The nanobody covers a largely helical surface of its target, a MerR family transcriptional regulator. Alanines and leucines at one end of this surface give way to glutamates and arginines at the other, with a short loop alongside.

Target sequence: MKKTTLRSDTVEALSLQDLCRFCHADETWVVDLVEHGVLEPVGSTSGNWRFVGTNIVRAKKARRLNRDLGINTAGVALVLALLEERDTIMRRLAQHEPV

Starting nanobody: EVQLLESGGGLVQPGGSLRLSCAASGFPFINFAMSWVRQAPGKGPEWVSGILGVLGSTYYADSVQGRFTISRDNSKNTLYLQMNSLRAEDTAVYYCARHGHGSSDFGDGSLPFRSRGQGTLVTVSS

Predicted structure:
């Protein structure tokens, strides 16, 4: 298929600038997310950060919480952590195996 | 800056007990799942136990189930591992580890280097 011939094993690795464009946000905001542990890029400095996988999804969720609900970065971090913890518990309950 | 500092290791006889502590700083501790991982000399890392940040559910490797208890005190940014009925095979360097996003990777054993401390040595020997 023509639109699928462009696959790459490293698709969706975004730089800091790319992520800012994707989220319609500035670098200060993304750096703040990294500092609060909302995002964990690969790379030692902001100039070489790469954001992949769930970090891209989390960045979009963080932007919506911040923009639409006025939740600051510390609150975004907690909300995302809590939702993901509920997902973990729900998955383990679905396994139907008591510990 | 993320910092994790393990303590409480030492030499103990088989059947004995130790309590490990991990002081965490530089990140919002409650928002992160935490684990203990151990590495015996010449072997790969082995996941021991994990605990969720907010909801506090605990999980254990089969090899330590019933003997070890993980806990956390979010008001003190501290993770604990109570180790009872210690055996020679428990001898290892024990690392406190912070998980990445999502807690579903318990039991994987893999850890990012910057998300663990320097470790504390536990030696179980007669």
């Amino acid at each position: 298929m023509k639109k699928t011939t462009l696959r790459s094993d490293t698709v969706e690795a975004l730089s800091l600038q790319d992520l800012c464009r994707f989220c319609h946000a500035d670098e200060t905001w993304v750096v703040d997310l990294v500092e609060h542990g909302v995002l964990e890029p690969v790379g030692s400095t902001s100039g070489n950060w790469r954001f992949v996988g769930t970090n891209i999804v989390r960045a979009k969720k963080a932007r919506r919480l911040n923009r639409d609900l006025g939740i600051n970065t510390a609150g975004v971090a907690l909300v995302l952590a809590l939702l993901e913890e509920r997902d973990t518990i729900m998955r383990r309950l679905a396994q139907h195996e008591p510990v | 800056e993320v910092q994790l500092l393990e303590s409480g290791g030492g030499l103990v006889q088989p059947g004995g007990s130790l309590r490990l502590s991990c002081a965490a700083s530089g990140f919002p501790f409650i928002n992160f799942a935490m684990s203990w991982v151990r590495q015996a000399p010449g072997k790969g890392p082995e996941w021991v136990s994990g605990i969720l940040g907010v909801l506090g559910s605990t999980y254990y490797a089969d090899s330590v189930q019933g003997r070890f208890t993980i806990s956390r005190d979010n008001s003190k940014n501290t993770l604990y591992l109570q180790m009872n009925s210690l055996r020679a095979e428990d001898t290892a360097v024990y690392y406190c580890a912070r998980h990445g996003h999502g807690s579903s990777d318990f039991g994987d054993g893999s850890l990012p280097f910057r998300s663990r401390g320097q470790g504390t040595l536990v030696t179980v020997s007669s």

Residues are numbered sequentially along each chain, not by an antibody scheme. Initially, the binder's CDR1 rests on target Leu78, CDR2 lies along the helix from Leu82 to Arg92, and CDR3 reaches Arg58, Arg91 and the loop from Gly37 to Glu40. All structures and binding effects are computed predictions, with no experimental measurement behind them. Each variant is made from and compared with the baseline, the best design so far.

## Glycine 53 to alanine and valine 54 to glutamine

Both CDR2 residues hydrogen-bond through their backbones to target Glu85, and Val54 also lies against Leu82 and Glu85. The double replacement ranks far worse. No reliable binding pose emerges, and the two effects cannot be separated.

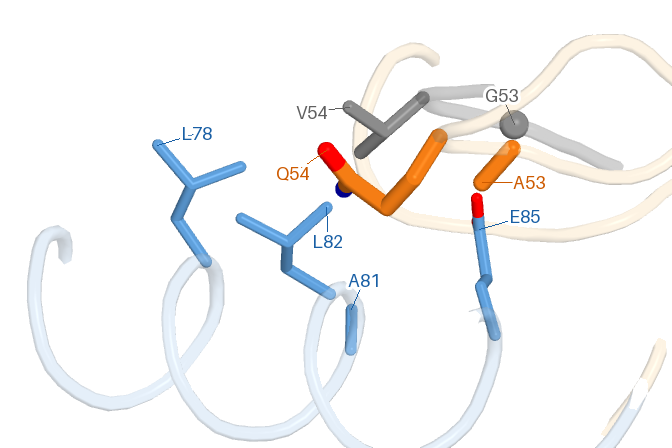
Glycine 53 to alanine and valine 54 to glutamine, overlaid on the earlier pose, with old side chains gray, new ones orange and target Leu78, Ala81, Leu82 and Glu85 blue. Throughout, dashed lines are the polar contacts of just the one model drawn; only those that persist from model to model count as bonds in the text.

## Aspartate 108 to serine

Binder Asp108, in CDR3, has no persistent contact with the target. Serine ranks better and enters the baseline. It makes no lasting contact either, and binder Ser104 loses its hydrogen bond to target Arg91, so the contacts do not explain the gain.

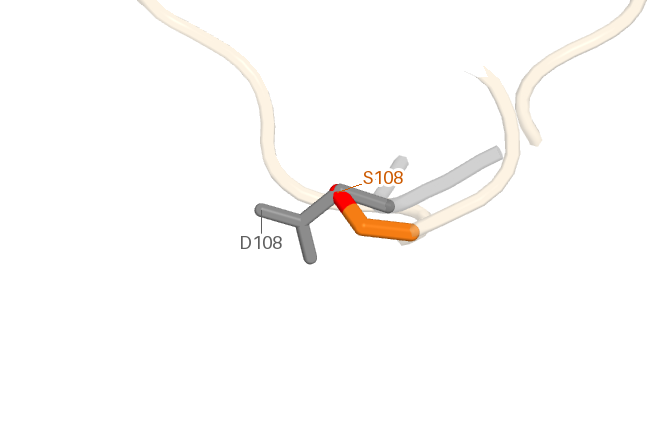
Aspartate 108 to serine, with the old binder overlaid on the new pose and no target residue nearby.

## Leucine 52 to alanine

In CDR2, Leu52 rests against target Glu85 and Ile89. With alanine, the design ranks far worse. The methyl group only grazes Glu85, and contacts shift in CDR1 and CDR3, suggesting that leucine's bulk helps seat the binder on the helix.

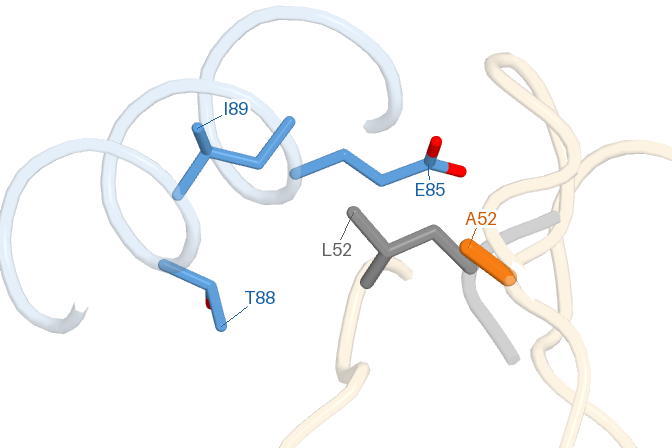
Leucine 52 to alanine, beside target Glu85, Thr88 and Ile89.

## Proline 112 to leucine

Pro112 is a CDR3 residue without a stable target partner. The variant ranks worse. Leucine finds no partner either, although binder Ser104 now touches and hydrogen-bonds to target Thr88. These contacts leave the decline unexplained.

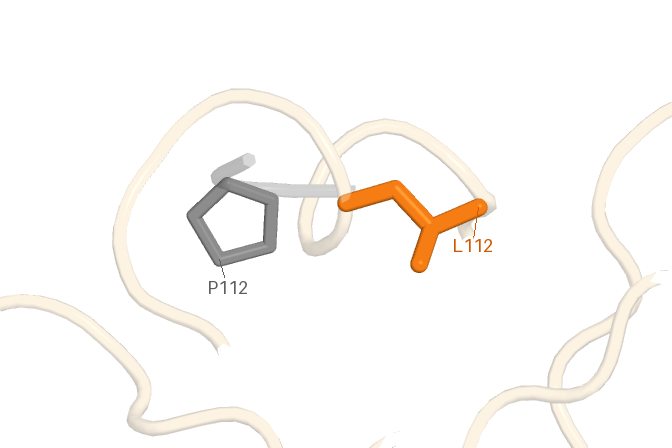
Proline 112 to leucine, with the old binder overlaid on the new pose and no target residue nearby.

## Glycine 53 to valine

This replacement adds a branched side chain where the CDR2 backbone bonds to target Glu85. It ranks far worse, and the binder cannot be placed with confidence. The site may lack room, or need a backbone conformation that glycine adopts most easily.

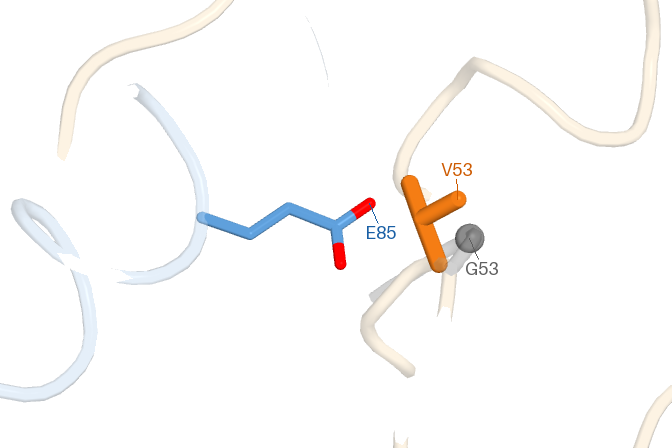
Glycine 53 to valine, overlaid on the earlier pose near target Glu85.

## Glycine 102 to arginine and phenylalanine 106 to glutamine

These CDR3 residues make backbone hydrogen bonds to the target, Gly102 to Glu84 and Phe106 to Arg92. Together the replacements rank far worse and yield no dependable pose. Either could disturb the path of CDR3 along the helix.

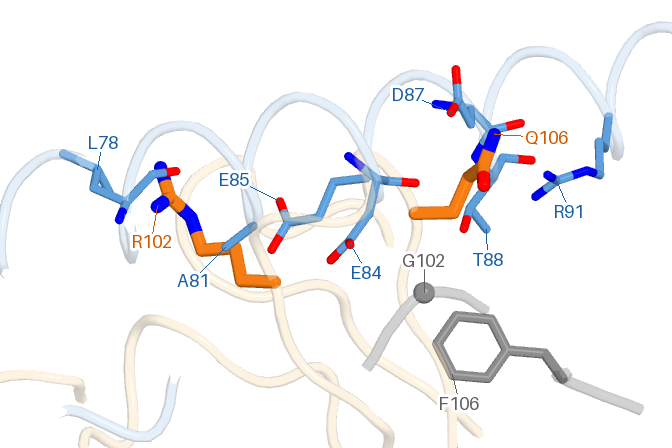
Glycine 102 to arginine and phenylalanine 106 to glutamine, overlaid on the earlier pose near target Glu84, Asp87, Thr88 and Arg91.

## Glycine 53 to histidine

Here binder Gly53, with its backbone bond to target Glu85, acquires an aromatic side chain. The result ranks far worse. Histidine meets target Ala81 but loses that bond, while binder Gly56 gains one to Glu85 and Gly102 releases Glu84. Accommodating the ring probably displaces CDR2.

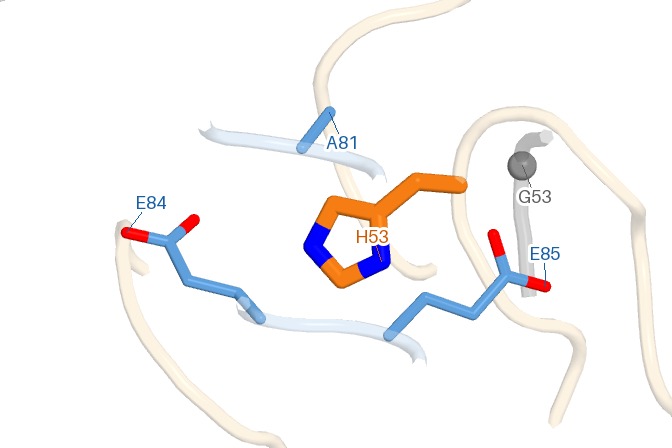
Glycine 53 to histidine, with target Ala81, Glu84 and Glu85.

## Glycine 53 to arginine

Arginine puts a long, positive side chain on the same binder residue, whose backbone engages target Glu85. This variant ranks far worse. Arg53 keeps the bond, touches target Ala81 and hydrogen-bonds to the Ala77 backbone, but binder Asn31 leaves Ala81 and His101 leaves Glu40. The new contacts seem to come at the expense of the surrounding fit.

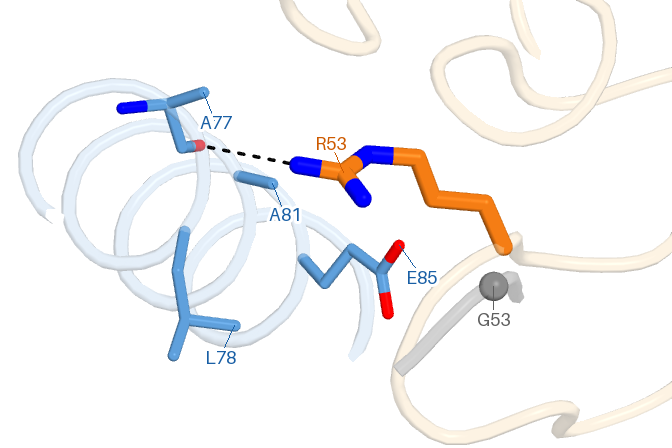
Glycine 53 to arginine, with target Ala77, Leu78, Ala81 and Glu85.

## Leucine 52 to isoleucine

Binder Leu52, lying against target Glu85 and Ile89, is exchanged for its isomer. Isoleucine ranks far worse, with no convincing pose. Since size and hydrophobicity hardly change, branching next to the backbone is the likely difficulty.

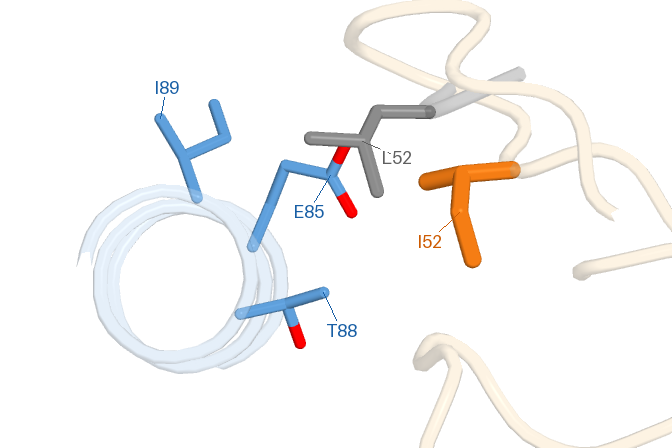
Leucine 52 to isoleucine, near target Glu85, Thr88 and Ile89.

## Histidine 101 to glutamine

His101 in CDR3 sits against target Val38, Glu40 and Arg58, hydrogen-bonding to Arg58 and the Gly37 backbone. Glutamine ranks worse. It spreads along the target loop and bonds to the backbones of Gly37 and Leu39, but touches Arg58 without bonding to it. That bond, or the rigid ring, may matter more than broader contact.

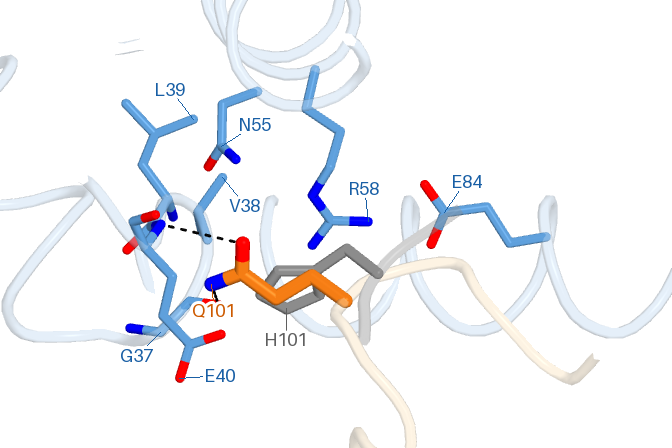
Histidine 101 to glutamine, beside target Arg58 and the loop from Gly37 to Glu40.

## Leucine 52 to arginine

A charged side chain replaces the binder leucine that covers target Glu85 and Ile89. The design ranks far worse, and its placement is uncertain. Despite the nearby glutamate, this site appears to favor leucine's particular nonpolar shape, consistent with the alanine and isoleucine results.

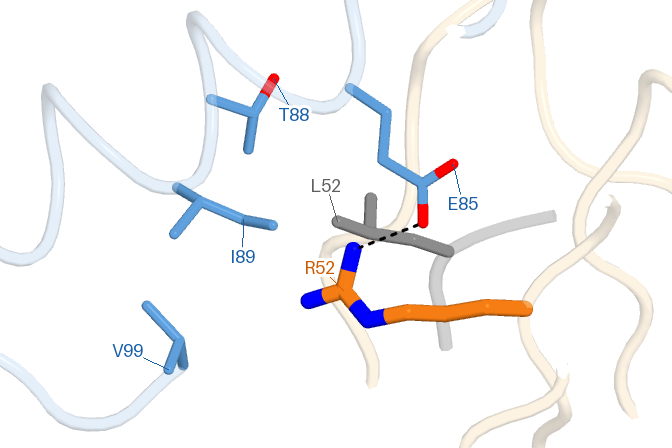
Leucine 52 to arginine, with target Glu85, Thr88, Ile89 and Val99.

## Asparagine 31 to methionine

In the baseline, Asn31 of CDR1 touches target Ala77 and Ala81. Methionine ranks better and is carried forward alongside Ser108. It lies on Ala77 and Leu78, while binder His101 gains contact with target Leu39, and Ser103 with Asp87 and Thr88. A nonpolar side chain plausibly suits the alanine and leucine patch better than an amide.

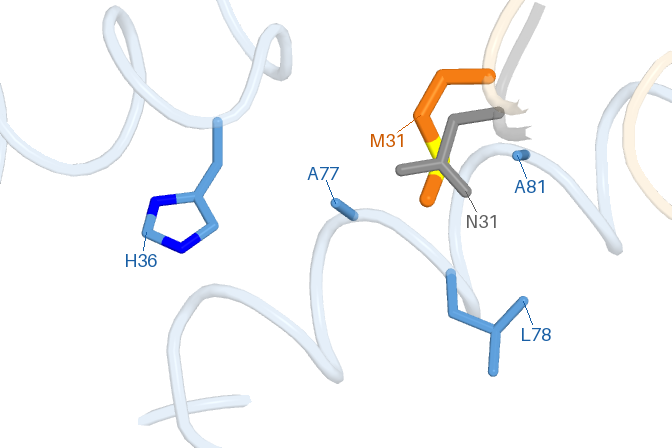
Asparagine 31 to methionine, with target His36, Ala77, Leu78 and Ala81.

## Methionine 31 to proline and glycine 53 to leucine

Binder Met31 covers target Ala77 and Leu78, and the Gly53 backbone bonds to Glu85. Replacing both gives a variant that ranks far worse and has no trustworthy pose. This fits the other losses of Gly53, although proline could also distort CDR1.

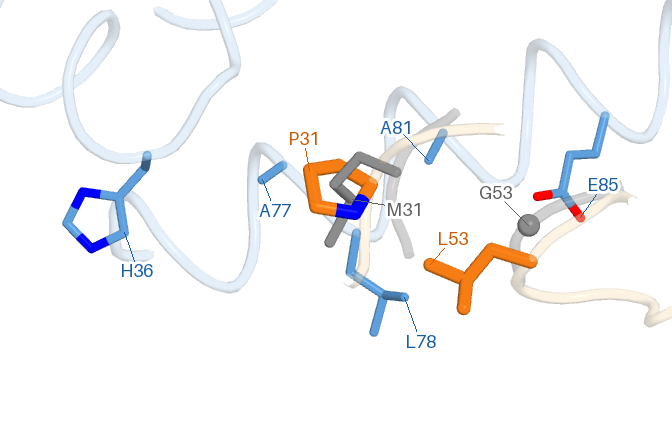
Methionine 31 to proline and glycine 53 to leucine, near target Ala77, Leu78, Ala81 and Glu85.

## Arginine 98 to histidine

At the base of CDR3, Arg98 forms a salt bridge with target Glu40. Histidine here ranks far worse. It hydrogen-bonds to Glu40, and CDR1 gains contact with target His36 and Gly37, but CDR3 loses interactions with Glu84 and Asp87. A shorter, mostly neutral side chain probably cannot reproduce the charge pairing.

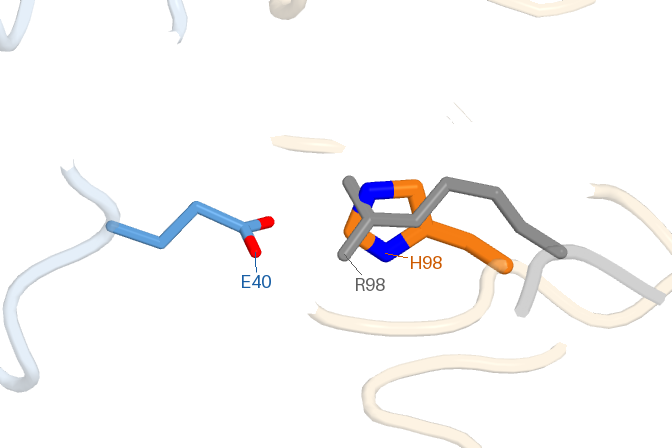
Arginine 98 to histidine, opposite target Glu40.

## Methionine 31 to phenylalanine and proline 112 to leucine

Binder Met31 rests on target Ala77 and Leu78, whereas Pro112 has no sustained target contact. The pair ranks better, and both replacements join the baseline. Phe31 spans Ala77, Leu78 and Ala81, Leu112 remains unengaged, and binder His101 loses contact with target Leu39. Fuller coverage of the nonpolar patch is a plausible cause, since Leu112 alone ranked worse in an earlier baseline, but no variant isolates Phe31.

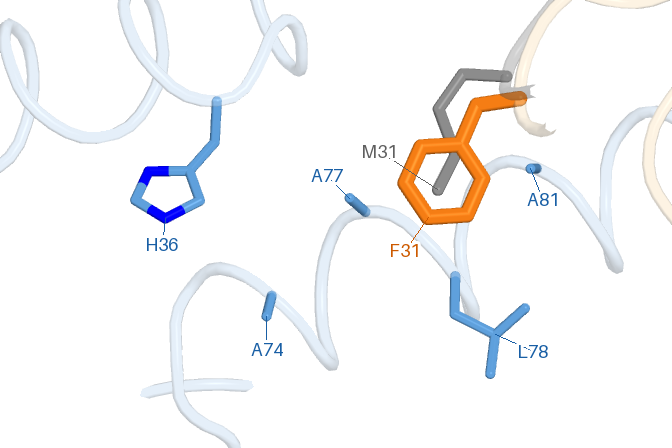
Methionine 31 to phenylalanine, with target His36, Ala74, Ala77, Leu78 and Ala81.

## Arginine 98 to serine

A small hydroxyl-bearing residue takes the place of the binder arginine paired with target Glu40. The variant ranks worse. Serine makes no lasting target contact, and, as with histidine, the missing salt bridge is the likely cost.

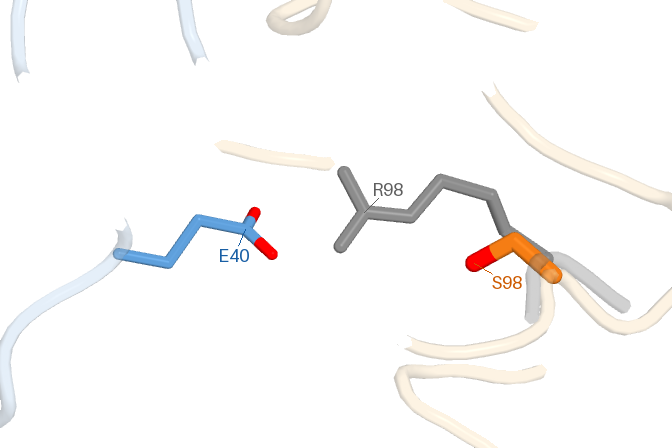
Arginine 98 to serine, opposite target Glu40.

## Serine 103 to asparagine

Ser103 in CDR3 lies against target Asp87 and Thr88. The ranking is essentially unchanged, and serine stays. Asparagine only brushes target Arg91, which suggests that the contacts at this position contribute little.

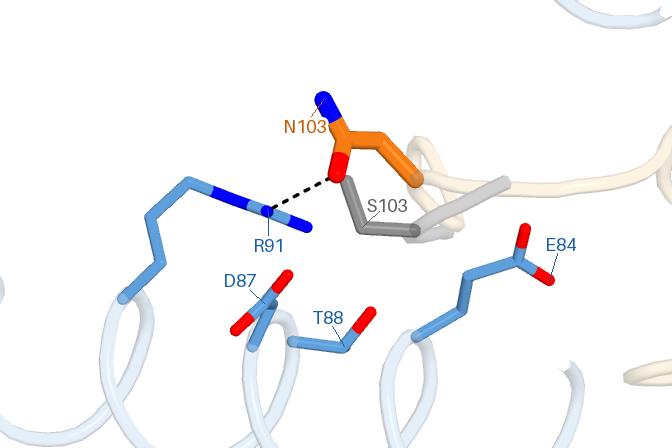
Serine 103 to asparagine, with target Glu84, Asp87, Thr88 and Arg91.

## The resulting design and the target's preferences

The best design overall carries asparagine 31 to phenylalanine, aspartate 108 to serine and proline 112 to leucine. It ranks far better than the start, and its interface is predicted with confidence.

Final sequence: EVQLLESGGGLVQPGGSLRLSCAASGFPFIFFAMSWVRQAPGKGPEWVSGILGVLGSTYYADSVQGRFTISRDNSKNTLYLQMNSLRAEDTAVYYCARHGHGSSDFGSGSLLFRSRGQGTLVTVSS

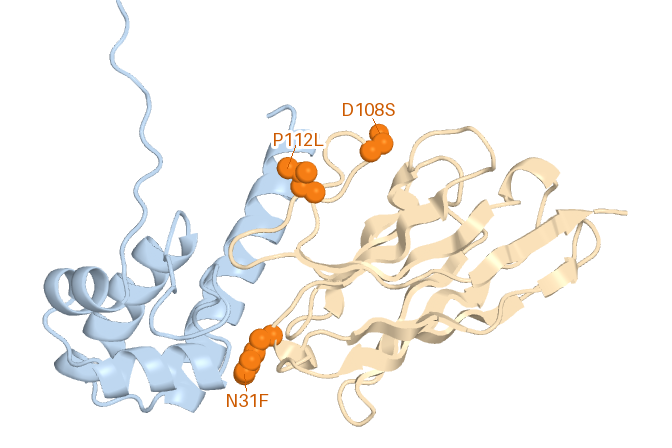
The final complex, with the target pale blue, the binder pale orange and the side chains that differ from the start as orange spheres.

The predictions favor a large nonpolar side chain at binder position 31, over target Ala77, Leu78 and Ala81. In CDR2 they favor leucine at 52, against target Ile89, and glycine at 53, with the backbones of residues 53 to 55 hydrogen-bonding to target Glu85. In CDR3 they favor arginine at 98 to pair with target Glu40, and histidine at 101 to link the target loop with Arg58. Farther along, CDR3 follows the helix largely through backbone hydrogen bonds, and position 103 accepts serine or asparagine. Serine is preferred to aspartate at 108 for no evident reason, while Leu112 has no demonstrated benefit of its own.

On the same computed evidence, a designer should avoid adding a side chain at 53, changing leucine's size, branching or charge at 52, removing the positive charge at 98, or combining arginine at 102 with glutamine at 106. Extra contacts, such as those of binder Arg53 and Gln101, need not improve predicted binding when existing ones are lost in exchange.